# Side-chain replacements in a nanobody against ArsD

The target was the arsenical resistance operon trans-acting repressor ArsD from Eubacterium.

Target sequence: MKVLELFEPAAIDVSDEDARVDAVIQALVNAGETVKRYDIIGMKKDFAENEMVENLLDAEGPEVLPITLIDGVLVKQGGYPSNTEIANWFGITEDTIAACCRASGKGCGSCGGCGGKHES

Starting nanobody, numbered sequentially along the chain: EVQLLESGGGEVQPGGSLRLSCAASGFTVSENWMSWYRQAPGKQREWVSVITRGGRALYAESVKGRFTISRDNAKNTLYLQMSSLRAEDTAVYYCAKDEDDGGDAYDYWGQGTLVTVKP

In silico complex, binder last:
């Protein structure tokens, strides 16, 4: 059981990347993992309360977003996690992610879908 | 008592510049994330910019490269330098102290200052 925290830049328009990220997050939640998403516009206090996140923003600027933490440890900055990264971090398969996307009723392109957790 | 007083609005032509000020009392500007918001007539309020406690500035895409948020800690004052102004920037501009308990930026606002960019 791991906690993924995603600190996100200001949302602009829905994109294929947004849809992919939504689908992979749903696959994690369906697999029983905890995911917390914080956007900079609506949840500034959560950014300010995380010393690592604020320090990265102050040192490197807004291009450091999005920031991904797993159990409070920085694992990625400057881009959303890929499906492969999520699969590796959480021990789920990309096929499980793919099934989740298809179950959501929308094509996920490179996402690969949603489904149940797949044991290794 | 938290108080915020915006000033510096006015009428300008497209391409013009204005500097907005927000005098704060009852709290220390540099110890808080501070934001600018704006509201055009008949529109929802929209976020414009934020400055972190460490002084890092972030901007909405619609104003990036044209607006600069800053502060003067000795005067406990937040600023918004606006340049290359466009008709769509016409709005009442508000400064805000971002609130700890929910991220709801309008919990502490001033009365606002009107910026009018003639079409």
């Amino acid at each position: 059981m791991k906690v993924l925290e995603l600190f996100e830049p200001a949302a602009i328009d829905v994109s294929d990347e947004d849809a992919r990220v939504d689908a992979v997050i749903q696959a994690l939640v369906n697999a029983g993992e905890t995911v917390k998403r914080y956007d900079i516009i609506g949840m500034k206090k959560d950014f300010a309360e995380n010393e690592m996140v604020e320090n990265l923003l102050d040192a490197e600027g807004p291009e450091v977003l999005p920031i991904t933490l797993i159990d409070g440890v920085l694992v990625k900055q400057g881009g959303y996690p890929s499906n492969t990264e999520i699969a590796n971090w959480f021990g789920i398969t990309e096929d499980t992610i793919a099934a989740c996307c298809r179950a959501s009723g929308k094509g996920c392109g490179s996402c690969g879908g949603c489904g149940g957790k797949h044991e290794s | 008592e938290v108080q915020l007083l915006e000033s510096g609005g006015g009428e300008v032509q497209p391409g013009g510049s204005l500097r907005l000020s927000c005098a704060a009392s009852g709290f220390t500007v540099s110890e808080n994330w501070m934001s600018w918001y704006r509201q055009a007539p008949g529109k929802q309020r929209e976020w414009v910019s934020v400055i972190t406690r460490g002084g890092r500035a972030l901007y909405a895409e619609s104003v990036k490269g044209r607006f600069t948020i800053s502060r003067d800690n000795a005067k406990n004052t937040l600023y918004l330098q606006m340049s290359s102004l466009r008709a769509e920037d016409t709005a009442v501009y508000y400064c805000a102290k971002d609130e700890d308990d929910g991220g709801d930026a309008y919990d502490y606002w001033g009365q606002g200052t009107l910026v009018t960019v003639k079409p």

All structures and binding changes were computational predictions, not laboratory measurements.

## CDR2 and the surroundings of target Lys44

The first design combined p.Arg53Asn, p.Asp100Thr and p.Asp101Glu. Binder Arg53 had formed a salt bridge with target Glu54 and hydrogen-bonded to the Ala48 backbone, while both aspartates grazed target Lys45. Predicted engagement faded, and the starting sequence was kept. No reliable pose emerged, possibly because asparagine lacked arginine's charge and reach.

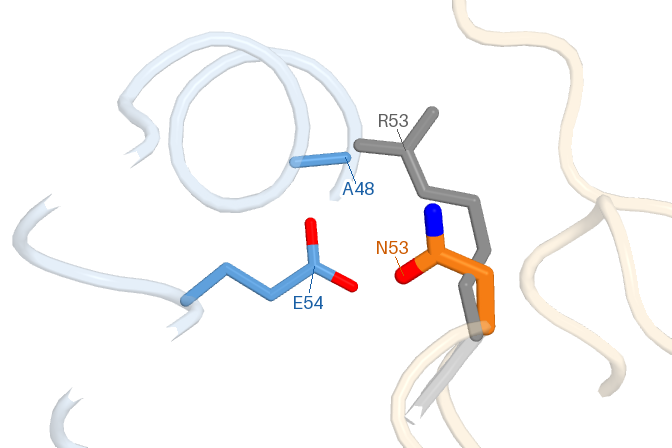
Replacement p.Arg53Asn, overlaid on the earlier pose, with the old side chain gray, the new one orange, and target Ala48 and Glu54 blue. Throughout, dashed lines are the polar contacts of just the one model drawn; the description keeps to bonds found in a majority of the models.

Next came p.Val50Ala, p.Gly54Thr and p.Asp98Glu. Binder Val50 and Asp98 had rested against target Lys44, the latter forming a salt bridge, and Gly54 had skimmed target Glu54 and Asp58. The computed outcome was a loss relative to the start. The variant could not be placed confidently, although a disturbed fit around Lys44 was plausible.

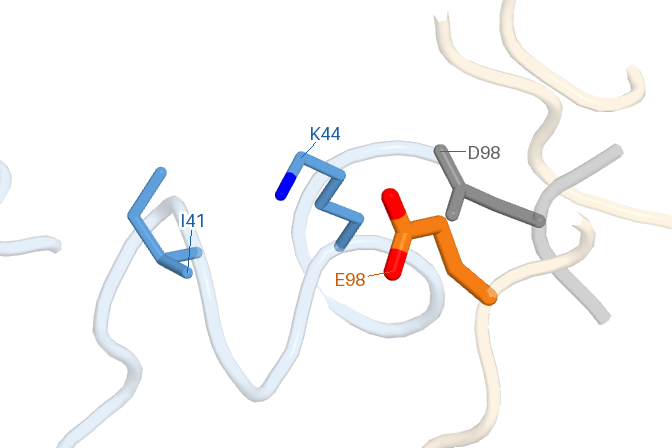
Replacement p.Asp98Glu with target Ile41 and Lys44.

Replacements p.Gly54Arg and p.Ala57Thr enlarged residues that had lightly touched the target, the glycine at Glu54 and Asp58 and the alanine at Pro62. Carrying both, the nanobody was predicted to bind more weakly than the start. Its pose was uncertain; the loop may have needed small residues here.

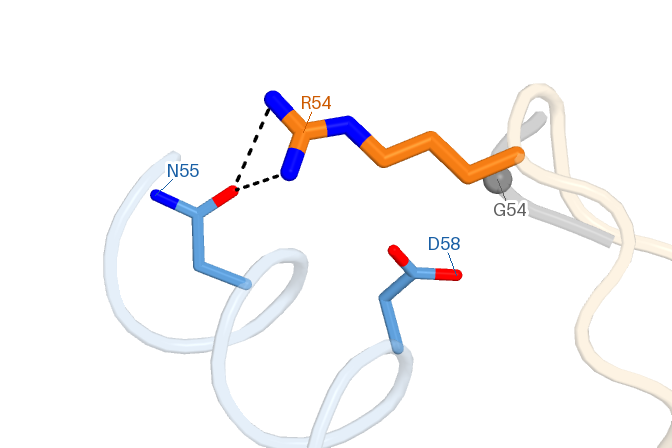
Replacement p.Gly54Arg with target Asn55 and Asp58.

Another design paired p.Arg56Ser with p.Asp98Ser. Binder Arg56 had hydrogen-bonded to the backbone of target Leu57, Asp58 and Ala59, and Asp98 had paired with target Lys44. In the model, the variant behaved much like the start and was not adopted. Ser56 bonded to target Asp58 and the Leu57 backbone. Ser98 hardly reached Lys44, but binder Ser35 now lay against that lysine, perhaps compensating.

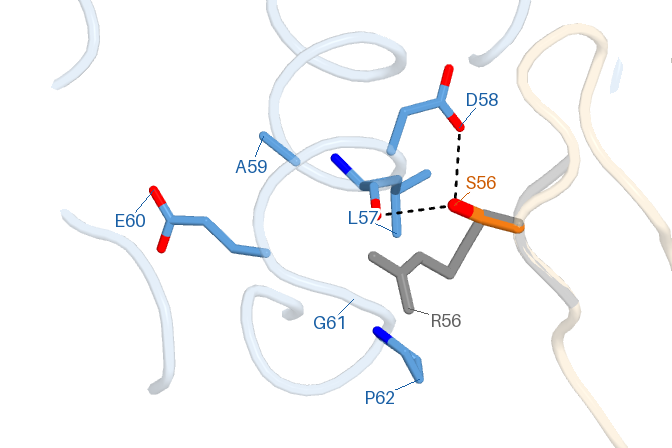
Replacement p.Arg56Ser with target Leu57 through Pro62.

Replacements p.Arg56Thr and p.Gly102His changed the same arginine and a glycine that had brushed target Gly42. The expected effect on affinity was strongly beneficial, and this became the best design so far. Thr56 packed against target Leu57 and Asp58 and hydrogen-bonded to Asp58, whereas His102 made no stable contact. Threonine's methyl and hydroxyl may have suited this partly nonpolar, partly acidic patch, though neither replacement was tested alone.

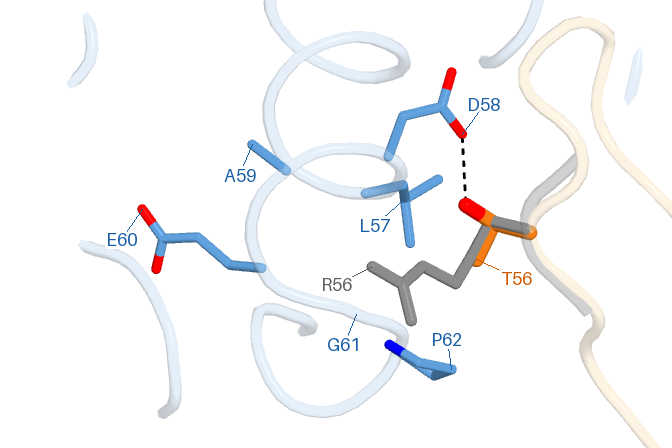
Replacement p.Arg56Thr with target Leu57 through Pro62.

## Positions facing target Lys44 and Glu54

The next design carried p.Ser35Trp, p.Arg53Tyr and p.His102Tyr. Binder Ser35 had grazed target Lys44, Arg53 had held target Ala48 and Glu54, and His102 had lacked a steady partner. Predicted engagement fell sharply, leaving no dependable pose. Crowding near Lys44 or removal of the Glu54 salt bridge could have been responsible.

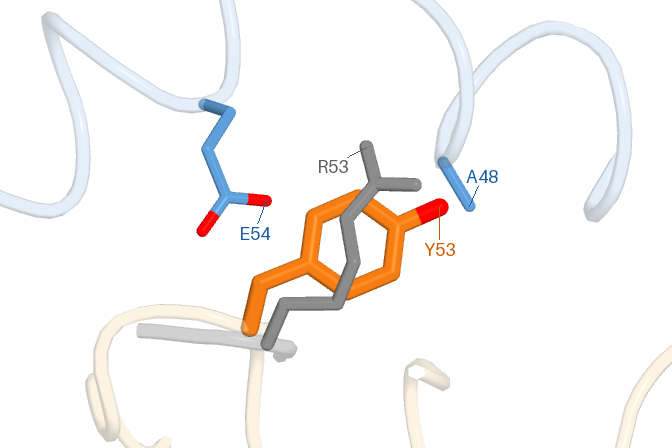
Replacement p.Arg53Tyr with target Ala48 and Glu54.

Replacements p.Val50Leu and p.Asp98Tyr altered side chains lying against target Lys44. Compared with the best design so far, the modelled outcome was a loss. Tyr98 contacted target Lys44 and Lys45, but Leu50 only skimmed target Ile40 and Ile41. Binder Trp33 left target Leu57 and binder Trp47 left Lys44, suggesting that the added bulk displaced neighboring contacts.

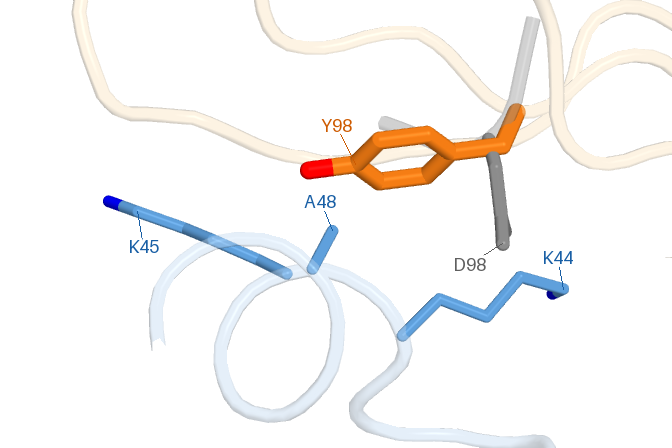
Replacement p.Asp98Tyr with target Lys44, Lys45 and Ala48.

Replacements p.Arg53Ser and p.Thr56Gln changed the arginine bonded to target Ala48 and Glu54 and the threonine bonded to target Asp58. With this pair, the nanobody was predicted to bind far more weakly. It had no reliable pose, perhaps because both attachments to the acidic helix had been altered together.

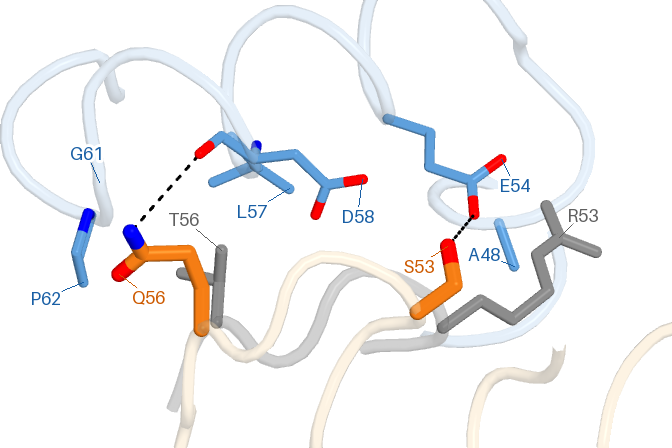
Replacements p.Arg53Ser and p.Thr56Gln with target Ala48, Glu54, Leu57 and Asp58.

## CDR1, CDR2 and the neighboring CDR3

A further design combined p.Val29Phe, p.Ala57Gly and p.Asp100Ser. Binder Ala57 had brushed target Pro62, and the other two had made no persistent contact. The variant behaved as an improved binder in the model and was carried forward. Phe29 stayed off the target, Gly57 still brushed Pro62, and Ser100 grazed target Gly42 and Lys45. Binder Thr52 and His102 gained packing with target Glu54 and Met43, respectively, so the loops may have settled more favorably.

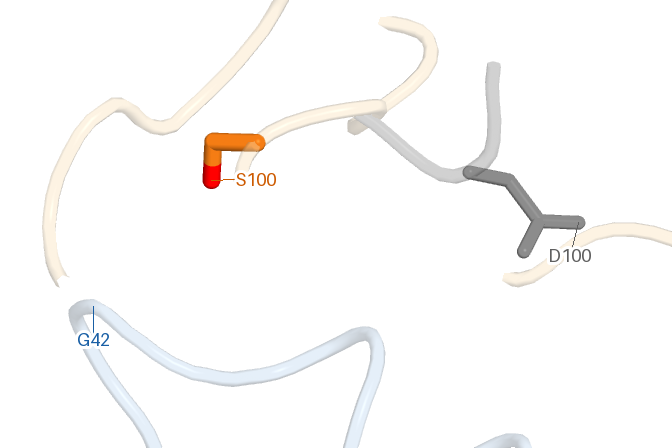
Replacement p.Asp100Ser with target Gly42, the old binder overlaid on the new pose.

Replacements p.Arg53His, p.Gly55Lys and p.Leu58Met followed. Binder Arg53 had bonded to target Ala48 and Glu54, Gly55 had grazed target Asp58, and Leu58 had covered target Ile40 and Pro62. The expected effect on affinity was detrimental. Met58 added contact with target Leu57, and His53 still hydrogen-bonded to Glu54, but the missing salt bridge and Ala48 bond may have mattered more.

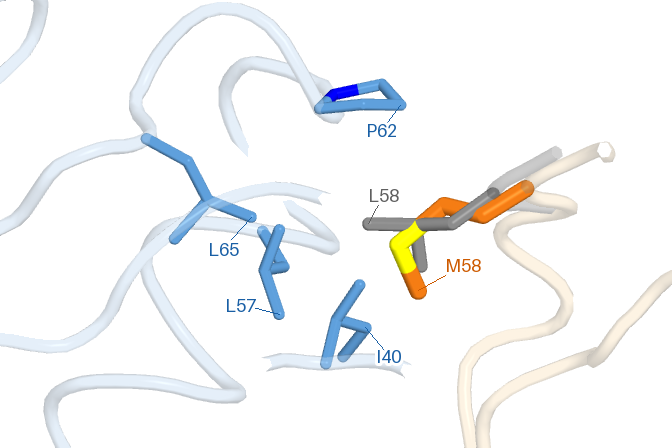
Replacement p.Leu58Met with target Ile40, Leu57, Pro62 and Leu65.

The pair p.Trp33Met and p.Arg53Asn changed residues that both bonded to target Glu54. The tryptophan had also lain across target Ile40, Phe47, Ala48 and Leu57. Predicted engagement dropped steeply, and the pose was unresolved. Methionine probably could not reproduce the broad ring and its hydrogen bond, although losing Arg53 was an alternative explanation.

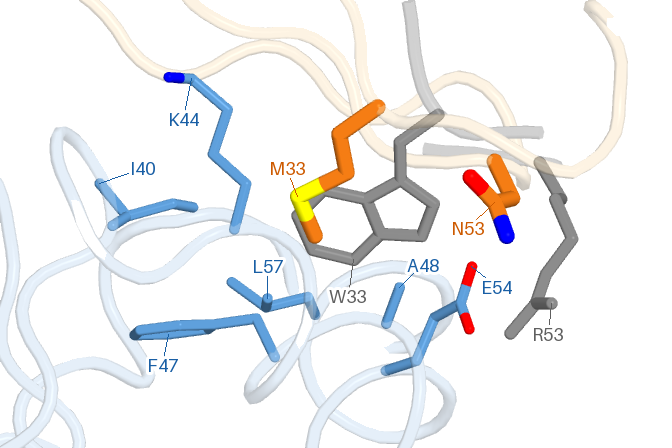
Replacements p.Trp33Met and p.Arg53Asn with target Ile40, Phe47, Ala48, Glu54 and Leu57.

Replacements p.Thr52Tyr and p.Gly103Tyr were then tested. Binder Thr52 had touched target Glu54 and hydrogen-bonded to Asp58, while Gly103 had skimmed target Gly42. The computed outcome was a large loss against the best design so far. No trustworthy pose was obtained, but tyrosine may have been too large for the threonine's site.

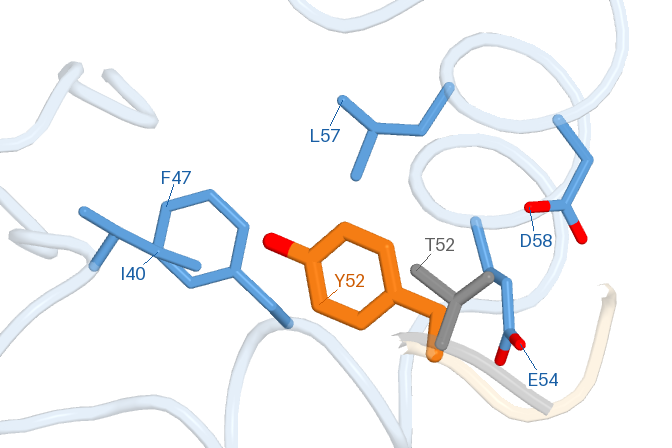
Replacement p.Thr52Tyr, overlaid on the earlier pose, with target Ile40, Phe47, Glu54, Leu57 and Asp58.

Another design joined p.Val50Leu to p.Gly103Asn. The valine had contacted target Ile40 and Lys44, and the glycine had skimmed target Gly42. Carrying these, the nanobody was predicted to be a weaker binder. Leu50 retained only Lys44, and Asn103 found no steady partner. Binder Trp47 again lost Lys44, suggesting that leucine fitted this site poorly.

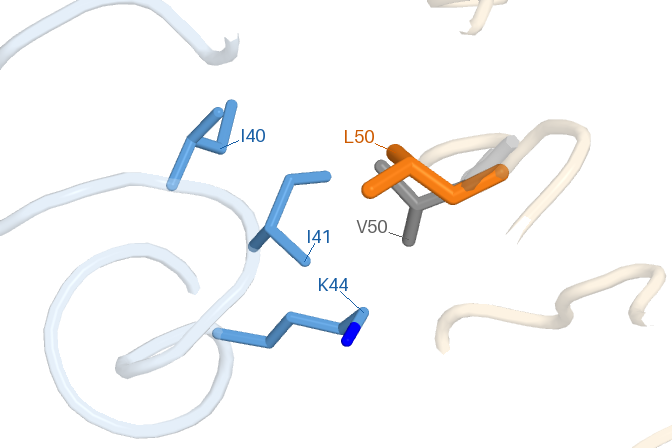
Replacement p.Val50Leu with target Ile40, Ile41 and Lys44.

## CDR3 and the edge near target Pro62

Replacements p.Gly103Gln and p.Ala105Thr changed the glycine near target Gly42 and an alanine without stable target contact. The variant behaved as an improved binder in the prediction and became the best design so far. Neither new residue held the target. However, binder Glu99 gained a salt bridge with target Lys45, Ser100 a backbone hydrogen bond with target Lys44, and His102 one with target Asp46. The benefit therefore seemed indirect, arising through CDR3 shape.

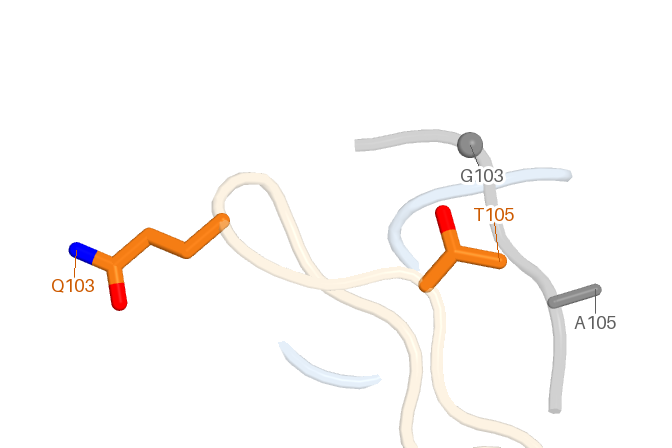
Replacements p.Gly103Gln and p.Ala105Thr, the old binder overlaid on the new pose, with no target residue near enough to draw.

Next were p.Gly57Ser, p.Leu58Tyr and p.Glu99Asp. Binder Gly57 had brushed target Pro62, Leu58 had covered target Ile40 and Pro62, and Glu99 had paired with target Lys45. The expected effect on affinity was strongly detrimental. Ser57 still brushed Pro62, and Tyr58 extended to target Leu57 and Leu65. The shorter Asp99 lost the salt bridge, however, which together with lost packing at binder Trp47 and Thr52 may have outweighed those additions.

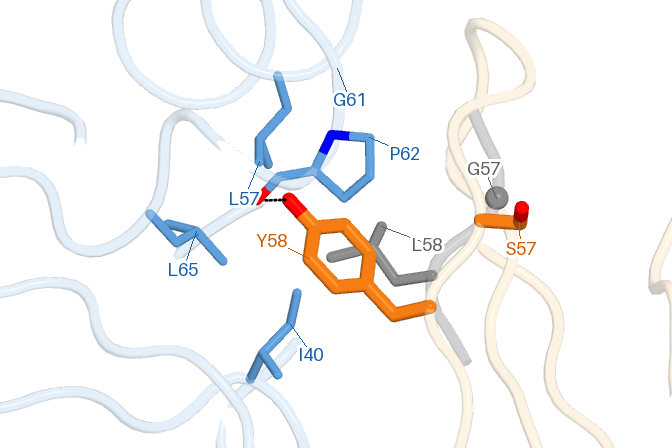
Replacements p.Leu58Tyr and p.Gly57Ser with target Ile40, Leu57, Gly61, Pro62 and Leu65.

Replacements p.Gly54His and p.Gly57Trp added rings where the first glycine had grazed target Glu54 and Asp58 and the second target Pro62. Predicted engagement weakened greatly. His54 hydrogen-bonded to Asp58 and Trp57 remained marginal, while binder Thr52 lost its packing and Arg53 its backbone bond with target Glu54. The loop's fit may have depended on glycine's small size or backbone freedom.

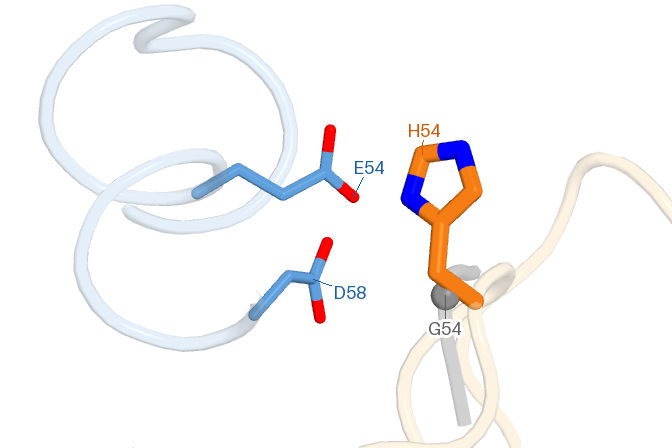
Replacement p.Gly54His with target Glu54 and Asp58.

Replacements p.Thr56Ser, p.Ser100Tyr and p.Asp101Glu were also combined. Binder Thr56 had contacted target Leu57, Asp58 and Pro62, Ser100 had bonded backbone to backbone with target Lys44 and Lys45, and Asp101 had rested against Lys45. The modelled outcome was a large loss. Ser56 kept only Asp58, Tyr100 lay against Lys45 without the backbone bonds, and Glu101 shifted to target Gly42. Binder His102 also lost its contact with target Tyr38 and its backbone bond to Asp46. Both the missing methyl and a displaced CDR3 were plausible causes.

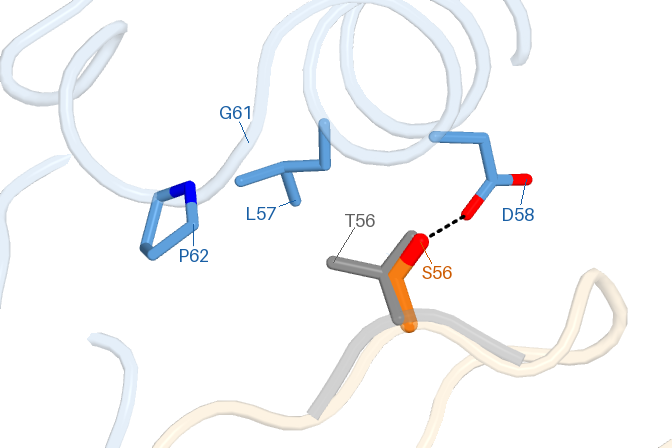
Replacement p.Thr56Ser with target Leu57, Asp58, Gly61 and Pro62.

## The whole interface

The best design overall carried p.Val29Phe, p.Arg56Thr, p.Ala57Gly, p.Asp100Ser, p.Gly102His, p.Gly103Gln and p.Ala105Thr. It had a confidently modelled interface and was predicted to bind far better than the start.

Final sequence: EVQLLESGGGEVQPGGSLRLSCAASGFTFSENWMSWYRQAPGKQREWVSVITRGGTGLYAESVKGRFTISRDNAKNTLYLQMSSLRAEDTAVYYCAKDESDHQDTYDYWGQGTLVTVKP

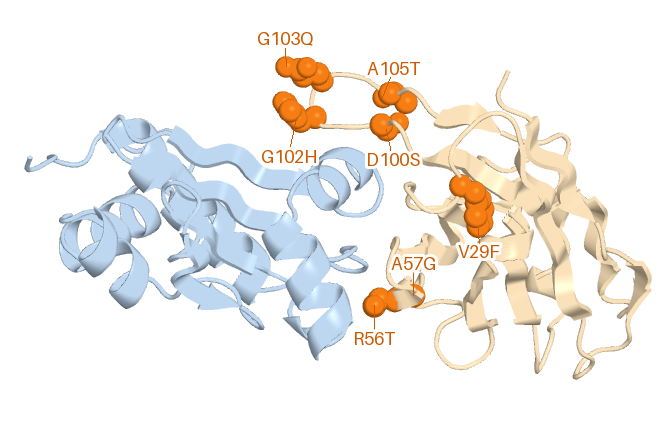
The final complex, with the target pale blue, the binder pale orange, and side chains differing from the start as orange spheres.

Because replacements were always made in groups, preferences at single positions remained inferences. The predictions favored aromatic Trp33 over the target's hydrophobic Ile40, Phe47 and Leu57, with binder Leu58 against target Ile40 and Pro62. Along the acidic helix, they favored positively charged Arg53 for target Glu54 and the compact hydroxyl side chains of Thr52 and Thr56 for target Asp58. Target Lys44 was best accommodated by binder Tyr37, Trp47, Val50 and acidic Asp98, although serine at 98 was tolerated in one pairing. In CDR3, the preferred arrangement had Glu99 reaching target Lys45, small Ser100 pairing with the target backbone, and His102 meeting target Tyr38 and Asp46.

The predictions disfavored designs that replaced binder Arg53 or Trp33, resized Val50, enlarged positions 54 and 57, or put bulky rings at 35, 52, 58, 98 or 100. Extra local contacts did not appear to compensate for a lost salt bridge at target Glu54 or Lys45.